A phenylalanine, its ring a natural partner for nonpolar side chains, lies on a strand of the target, a DP-EP family protein from Alteromonas. The binder is a helical minibinder of 65 residues. All structures and outcomes here are computed predictions, and real binding may differ.

Target sequence: MAGQVPVYEFNVSVENEKSSPTYVITTKDGKPSSGSVSVNEPNTTIIYTLNEDSAHLQFVGPDISGDVGNNISFSIANNGSSLILVDSDATIGNICIKLVTAPRGMVYTSSDPEVINKNKT

Starting binder: SEEEEEMLRLFELFFKNFLYLAKRNPKLAEQRLENAKQFFEGYGPEAFEAFLRMLEERMREMEEQ

Predicted starting complex, target first:
């Protein structure tokens, strides 16, 4: 590990959204996973990315609990499709990260700039 | 209603996460606040106004502590 910090990447799909939503998590290789990471090194990066079948959703954030959650920094990237967490402390413990998503709002934008003046005749 | 209760839960998560970040990474906390504004604005002006009212109330409560 020549100066590189650990990076753990997961893909996420949300199923059964209208009844009992289920978060289906896979590793980058496509294998089933709980999405849990045992952190043994400082500045470990954990990335969750929504699959295309869940592109109508965006991350709201993590819901972090546990004895050592105070050292997590996080951001939402990729226009809401990715949640990135960095653990800046080497103190290892149980970190329970719940993924929270919500439908994107109804925002309509022009693909081109609007014309300043439109004649309605 | 269930929609109003869900919006409140999402606001509380945004605010919890904002406070969590603010001590360690103010730039990410600012980005989080901007993302929250955009999120609630996407649900319409009433949701956005409710978000701003709740945010102002919670910030005021913190200053009194």
């Amino acid at each position: 590990m020549a100066g590189q910090v650990p990076v753990y990447e997961f893909n996420v799909s949300v199923e059964n959204e209208k009844s009992s939503p289920t978060y289906v998590i896979t590793t980058k290789d496509g294998k089933p996973s709980s999405g849990s990471v045992s952190v043994n090194e400082p500045n470990t990066t954990i990335i969750y990315t929504l699959n295309e079948d869940s592109a109508h959703l965006q991350f709201v954030g993590p819901d972090i609990s546990g004895d050592v959650g105070n050292n997590i920094s996080f951001s939402i990237a990729n226009n809401g499709s990715s949640l990135i967490l960095v653990d800046s402390d080497a103190t290892i413990g149980n970190i329970c990260i719940k993924l929270v998503t919500a439908p994107r709002g109804m925002v309509y934008t022009s693909s081109d700039p609007e014309v300043i003046n439109k004649n309605k005749t | 209603s269930e929609e109003e209760e869900e919006m409140l839960r999402l606001f509380e998560l945004f605010f919890k996460n904002f406070l969590y970040l603010a001590k360690r990474n103010p730039k990410l906390a600012e980005q989080r606040l901007e993302n929250a504004k955009q999120f609630f604005e996407g649900y319409g002006p009433e949701a956005f106004e409710a978000f701003l009212r709740m945010l102002e109330e919670r910030m005021r409560e913190m200053e009194e502590q």

The first round applies F14L+R24Y+N25D to the binder's first helix and the loop after it. The starting design has no reliable placement on the target, so the old contacts are unknown. Here the substitutions lower predicted binding. The variant cannot be placed reliably either, leaving the loss unexplained.

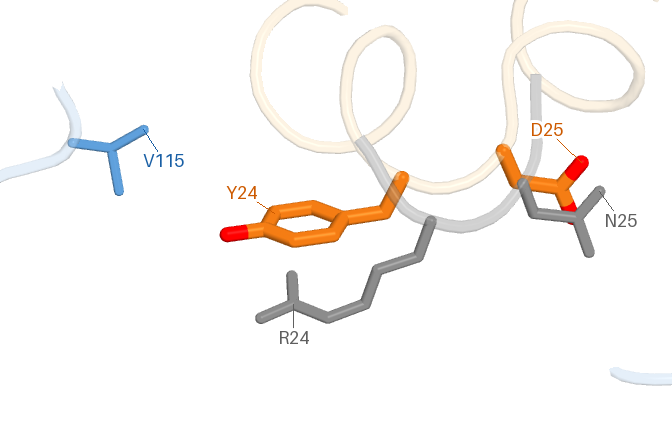
R24Y+N25D near target V115, with the old binder laid onto the new pose; old side chains are gray, new ones orange and target residues blue. Here and below, any dashes link polar atoms that lie close in one sampled model; the text goes by what most predictions agree on, which may be fewer bonds.

Round two tries Y20H in the first helix, again without known contacts. The predicted verdict is unfavorable. Histidine offers a smaller, more polar ring, but with no settled pose the cause remains open.

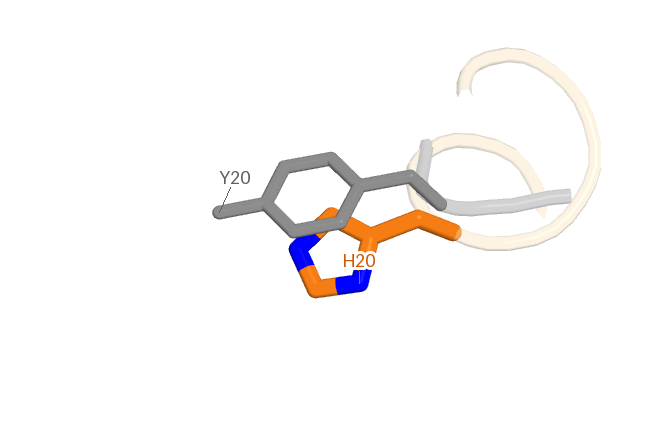
Y20H, with the old binder laid onto the new pose and no target residue near enough to draw.

Round three evaluates R32Y, at a second-helix arginine with no established partner. The result is predicted to bind far more tightly than the start and becomes the best design so far. The binder now has a defined pose, with Y32 hydrogen bonding to the backbone of target V60 and resting against F74 and I76. A rigid ring with a polar tip probably suits this nonpolar patch better than a flexible, charged chain.

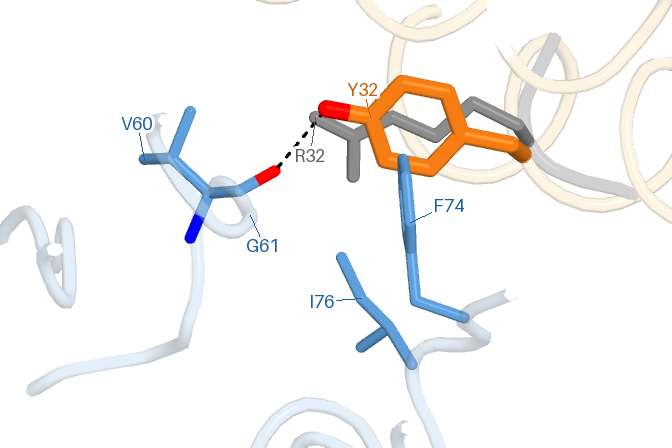
R32Y with target V60, G61, F74 and I76.

In round four, L21V shortens a first-helix leucine that lies against target S73 and F74. Here the substitution sharply lowers predicted binding. Valine reaches only F74, and binder Y20 loses both its packing on F74 and its hydrogen bond to the target's I72 backbone. Leucine's shape may help seat its neighbor.

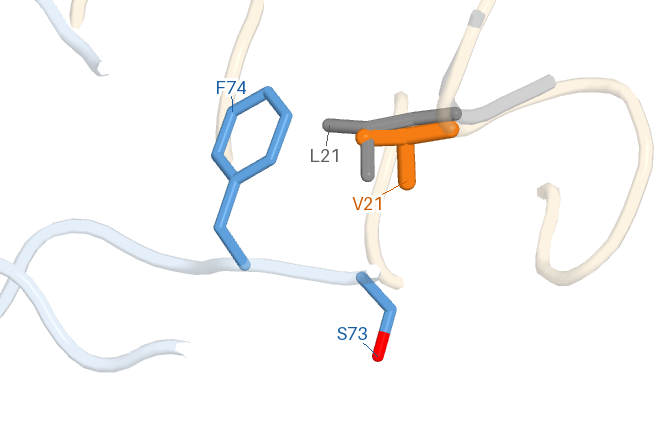
L21V with target S73 and F74.

Round five makes Y20E. The tyrosine contacts target I64, N70, I72 and F74, and hydrogen bonds to D67 and the I72 backbone. The computed verdict is unfavorable. Glutamate only grazes target N70, although binder R24 gains contact with target I72. The acid probably cannot cover the nonpolar surface and may be repelled by D67.

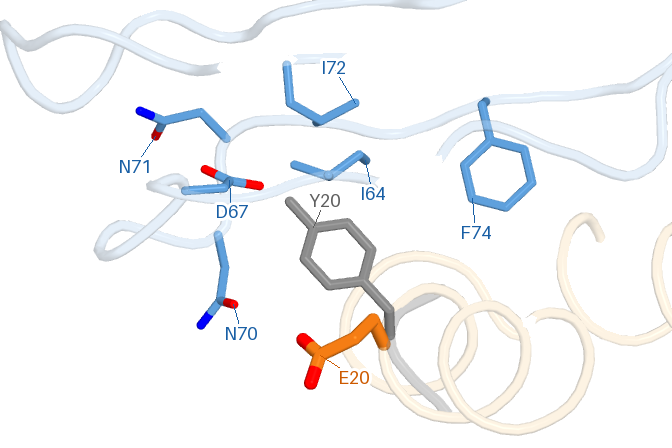
Y20E with target I64, D67, N70, I72 and F74.

Round six tests K23R, where a first-helix lysine just brushes target N70. The variant is expected to bind about as tightly as the best design so far. Arginine lies more fully against N70, apparently to little benefit, and lysine stays.

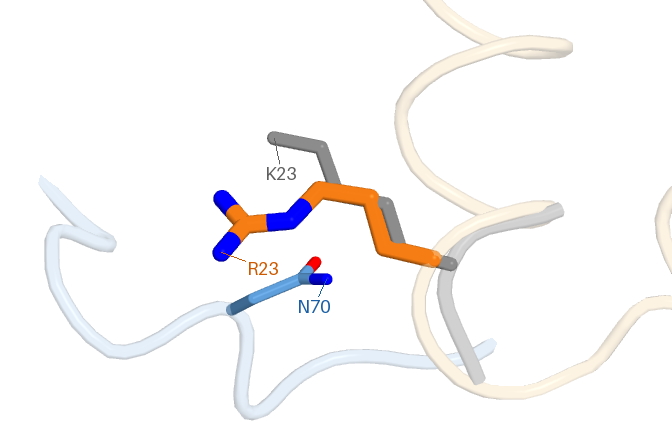
K23R beside target N70.

In round seven, N17Q lengthens a first-helix asparagine that hydrogen bonds to the backbone of target P62 and touches F74. Here predicted binding falls steeply. The binder no longer has a dependable pose, suggesting that the amide must sit at just the distance asparagine provides.

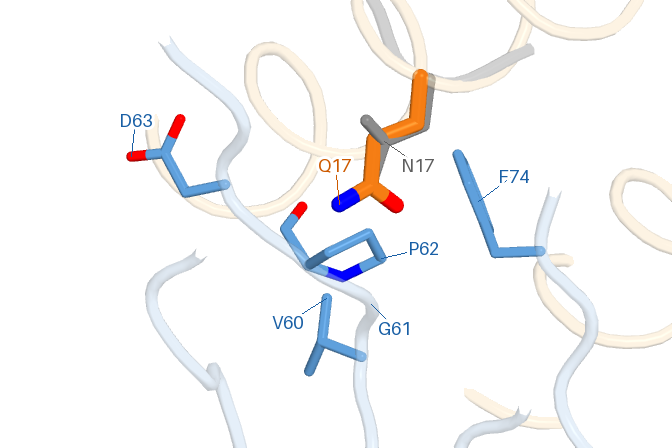
N17Q laid onto the earlier design's pose, with target V60, G61, P62, D63 and F74.

Round eight combines L10A+E56D+R58N. Binder L10, in the first helix, touches target V60, while the two third-helix residues have no lasting target contact. The modelled verdict is unfavorable. None of the new residues holds a target contact. Binder N35 gains target I76, but binder L21 loses target S73, and binder G42 and Y43 lose their hydrogen bonds to the target backbone at M106 and P103. Removing the leucine is a plausible cause, though it is not tested alone.

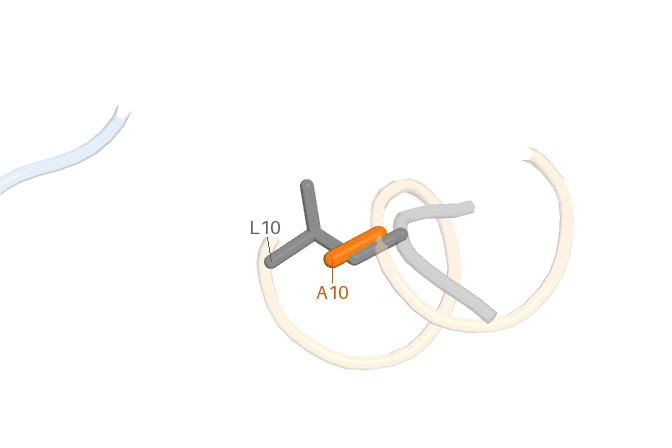
L10A, with the old binder laid onto the new pose and no target residue close enough to show.

Round nine evaluates F39Y, adding a hydroxyl to a second-helix ring that rests on target Q58, V60 and A102. The result is a looser predicted binder than the best design so far. The ring keeps those partners, but the backbone hydrogen bond between binder G42 and target M106 disappears. Accommodating the hydroxyl may shift this end of the helix.

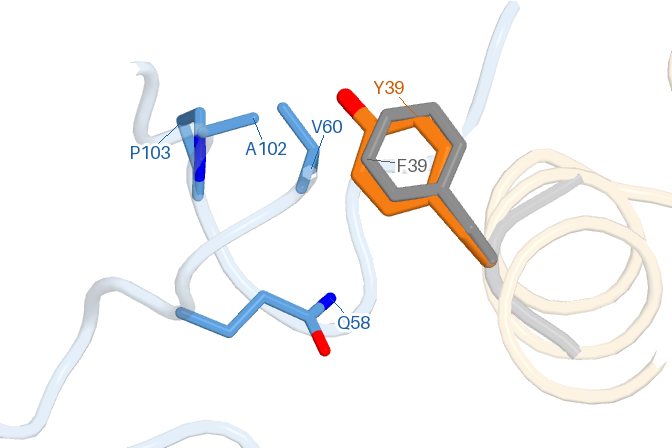
F39Y with target Q58, V60, A102 and P103, the old binder laid onto the new pose.

In round ten, R24Q replaces a first-helix arginine that lies against target N70 and hydrogen bonds to its backbone and to S88. Here predicted binding holds steady. Glutamine still touches N70 and bonds to the target's I72 backbone instead, apparently an even trade, and is not adopted.

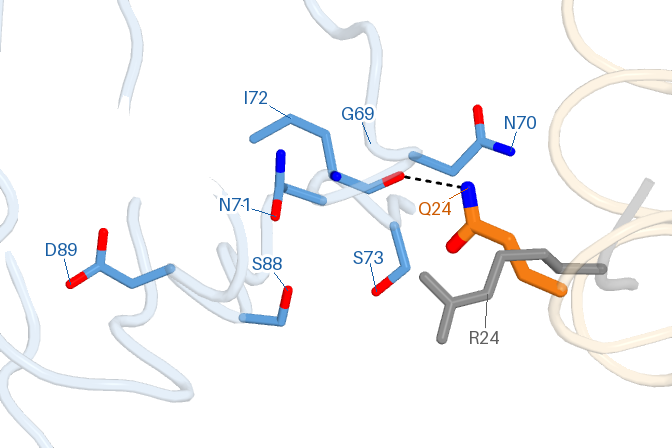
R24Q with target N70, I72, S88 and their neighbors.

Round eleven tries Y32S, removing the ring that spans target F74, I76 and the V60 backbone. The predicted verdict is unfavorable. Serine makes no persistent contact, so a hydroxyl seems of little use without the ring's reach and surface.

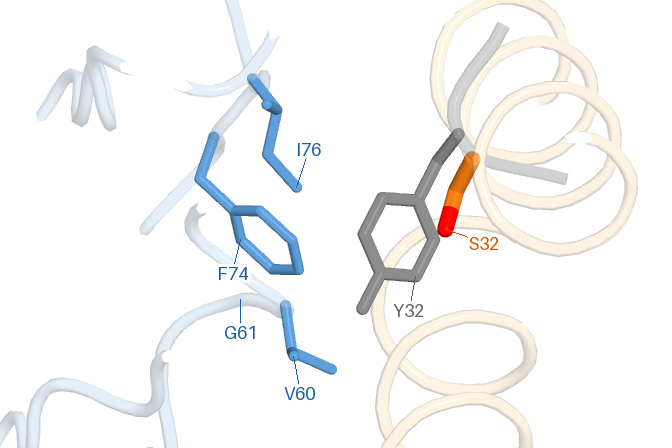
Y32S with target V60, G61, F74 and I76.

Round twelve tests Y43R in the second helix, where tyrosine hydrogen bonds to the backbone of target P103 and touches G105. The variant is modelled to bind about as tightly as the best design so far. Arginine gives up G105 but preserves the hydrogen bond, which may matter more than the ring. Tyrosine stays.

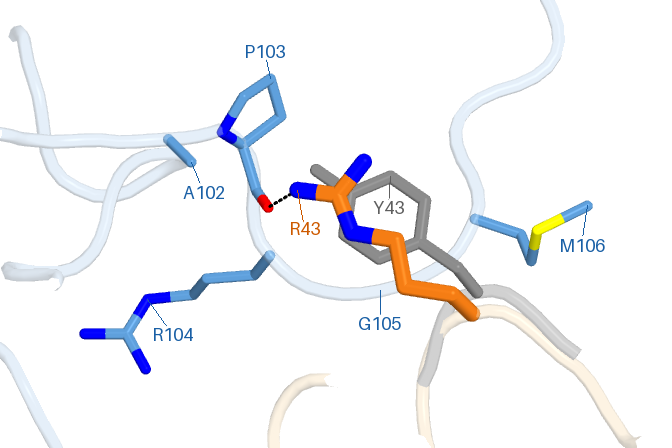
Y43R with target A102 through M106.

Round thirteen brings R24K+N35Y+E57R, one substitution in each helix. Binder R24 bonds to target S88 and the N70 backbone, binder N35 only skims target I76, and binder E57 has no stable target partner. Here the substitutions raise predicted binding, and all three are carried forward. K24 keeps the arginine's hydrogen bond partners, and R57 remains unengaged. Y35 hydrogen bonds to target Q58 and the F59 backbone while lying against I76 and G80. This added reach could explain the gain, but the round does not separate the three effects.

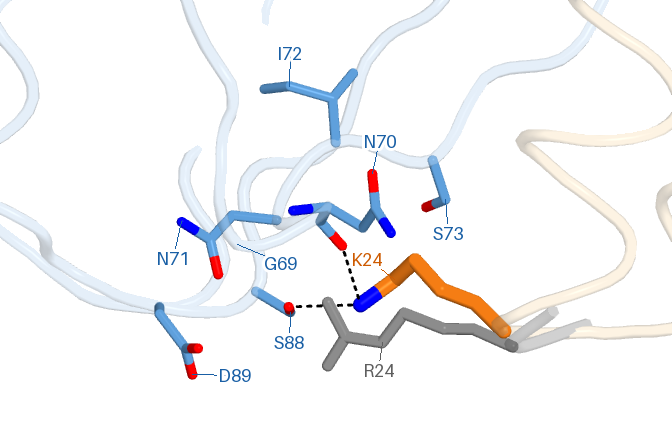
R24K with target N70, S88 and their neighbors.

Round fourteen makes L21Y, at the leucine that covers target S73 and F74. The computed verdict is strongly unfavorable. Tyrosine touches F74 and hydrogen bonds to its backbone, but binder K24 loses target S88 and binder Y32 loses target I76. Since the smaller valine also fares badly, this position probably demands a close match in size and shape.

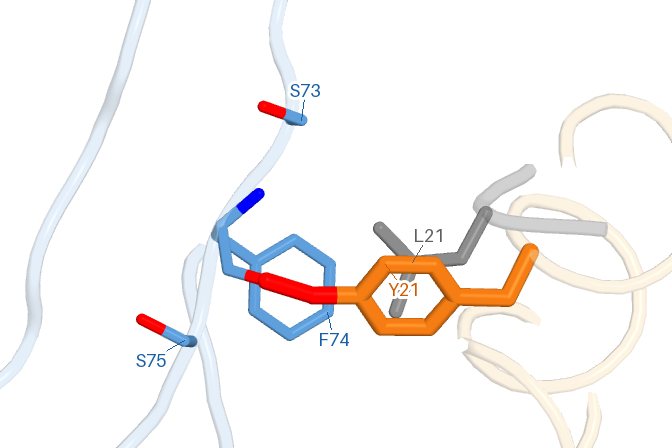
L21Y with target S73, F74 and S75.

Round fifteen evaluates Y35L, replacing the tyrosine that engages target Q58, F59, I76 and G80. The result is predicted to bind far more loosely than the best design so far. Leucine retains only I76, while binder L13 loses target V60 and binder K24 loses target S88. This single change supports a role for Y35, whose length and hydroxyl likely supply what leucine cannot.

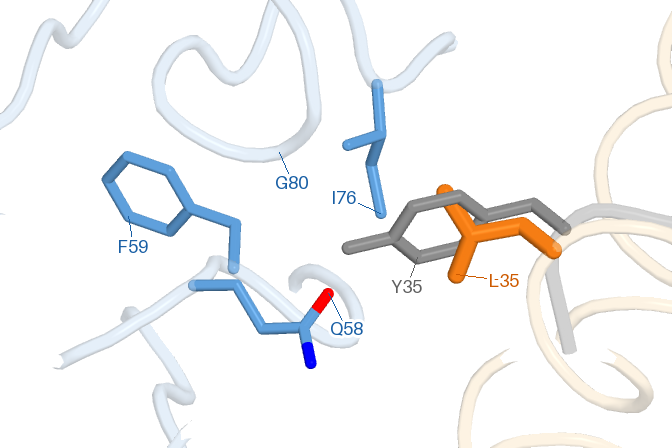
Y35L with target Q58, F59, I76 and G80.

In round sixteen, G42A adds a methyl group to a second-helix glycine whose backbone hydrogen bonds to that of target M106. Here the substitution raises predicted binding and is kept. Alanine touches target G105 and forms backbone hydrogen bonds with M106 and V107. Binder L10 gains target A102, and binder K24 settles against target N70 while losing S88. Alanine favors helices more than glycine does and may steady this segment against the target loop.

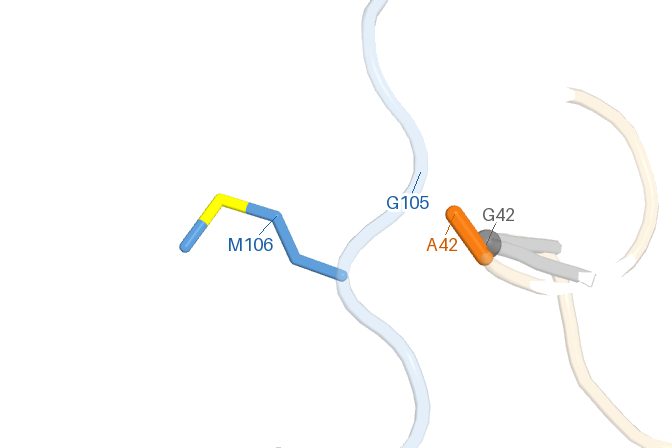
G42A with target G105 and M106.

Round seventeen tries L10Y, at the leucine now resting on target A102. The predicted verdict is strongly unfavorable. The variant has no trustworthy pose, so contacts cannot explain the loss, though the larger ring may simply not fit.

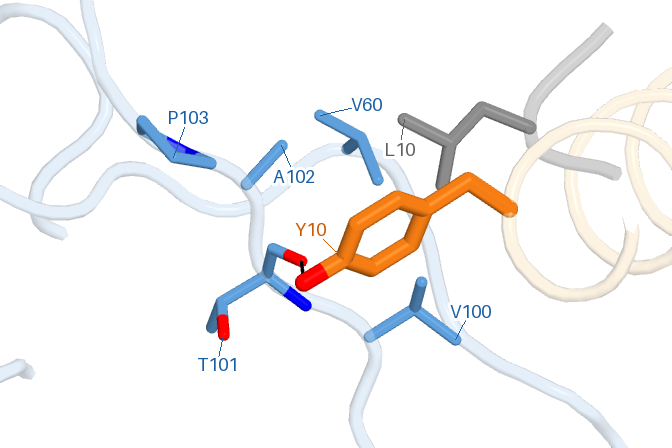
L10Y laid out with target V60, V100, T101, A102 and P103.

The best design overall comes from round sixteen and carries R24K+R32Y+N35Y+G42A+E57R. It has a confidently modelled interface and is predicted to bind far better than the start.

Final binder: SEEEEEMLRLFELFFKNFLYLAKKNPKLAEQYLEYAKQFFEAYGPEAFEAFLRMLERRMREMEEQ

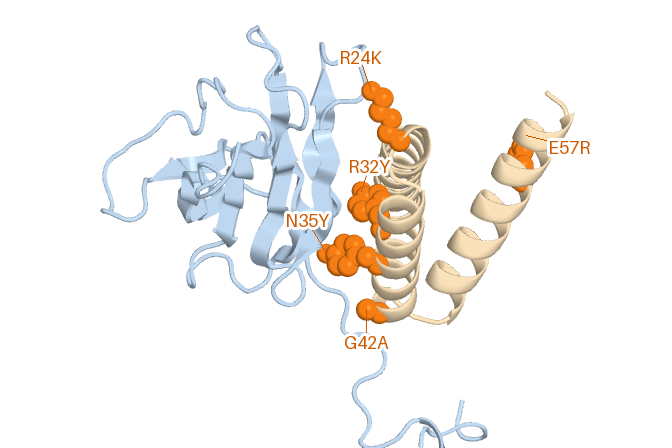
The final complex, with the target pale blue, the binder pale orange and side chains that differ from the start as orange spheres.

The predictions favor a binder that lays two helices across the target's nonpolar strand residues, especially V60, F74 and I76, while hydrogen bonding to the nearby backbone. Tyrosine does both jobs at binder positions 20, 32 and 35. Around these, the models prefer a short amide at 17, leucine at 10 and 21, phenylalanine at 39, and alanine at 42 against the target loop. Binder L13 and F14 also cover target V60, and binder K16 forms a salt bridge with target D63, though none of these is tested alone. The binder's edges appear more forgiving, accepting arginine at 23 and 43 and glutamine at 24.

The changes to avoid, by these predictions, are replacing those three tyrosines with smaller or charged residues, lengthening binder N17, making L21 smaller or larger, and enlarging L10 or F39. At this site, a new hydrogen bond is not expected to make up for a side chain that unsettles its neighbors.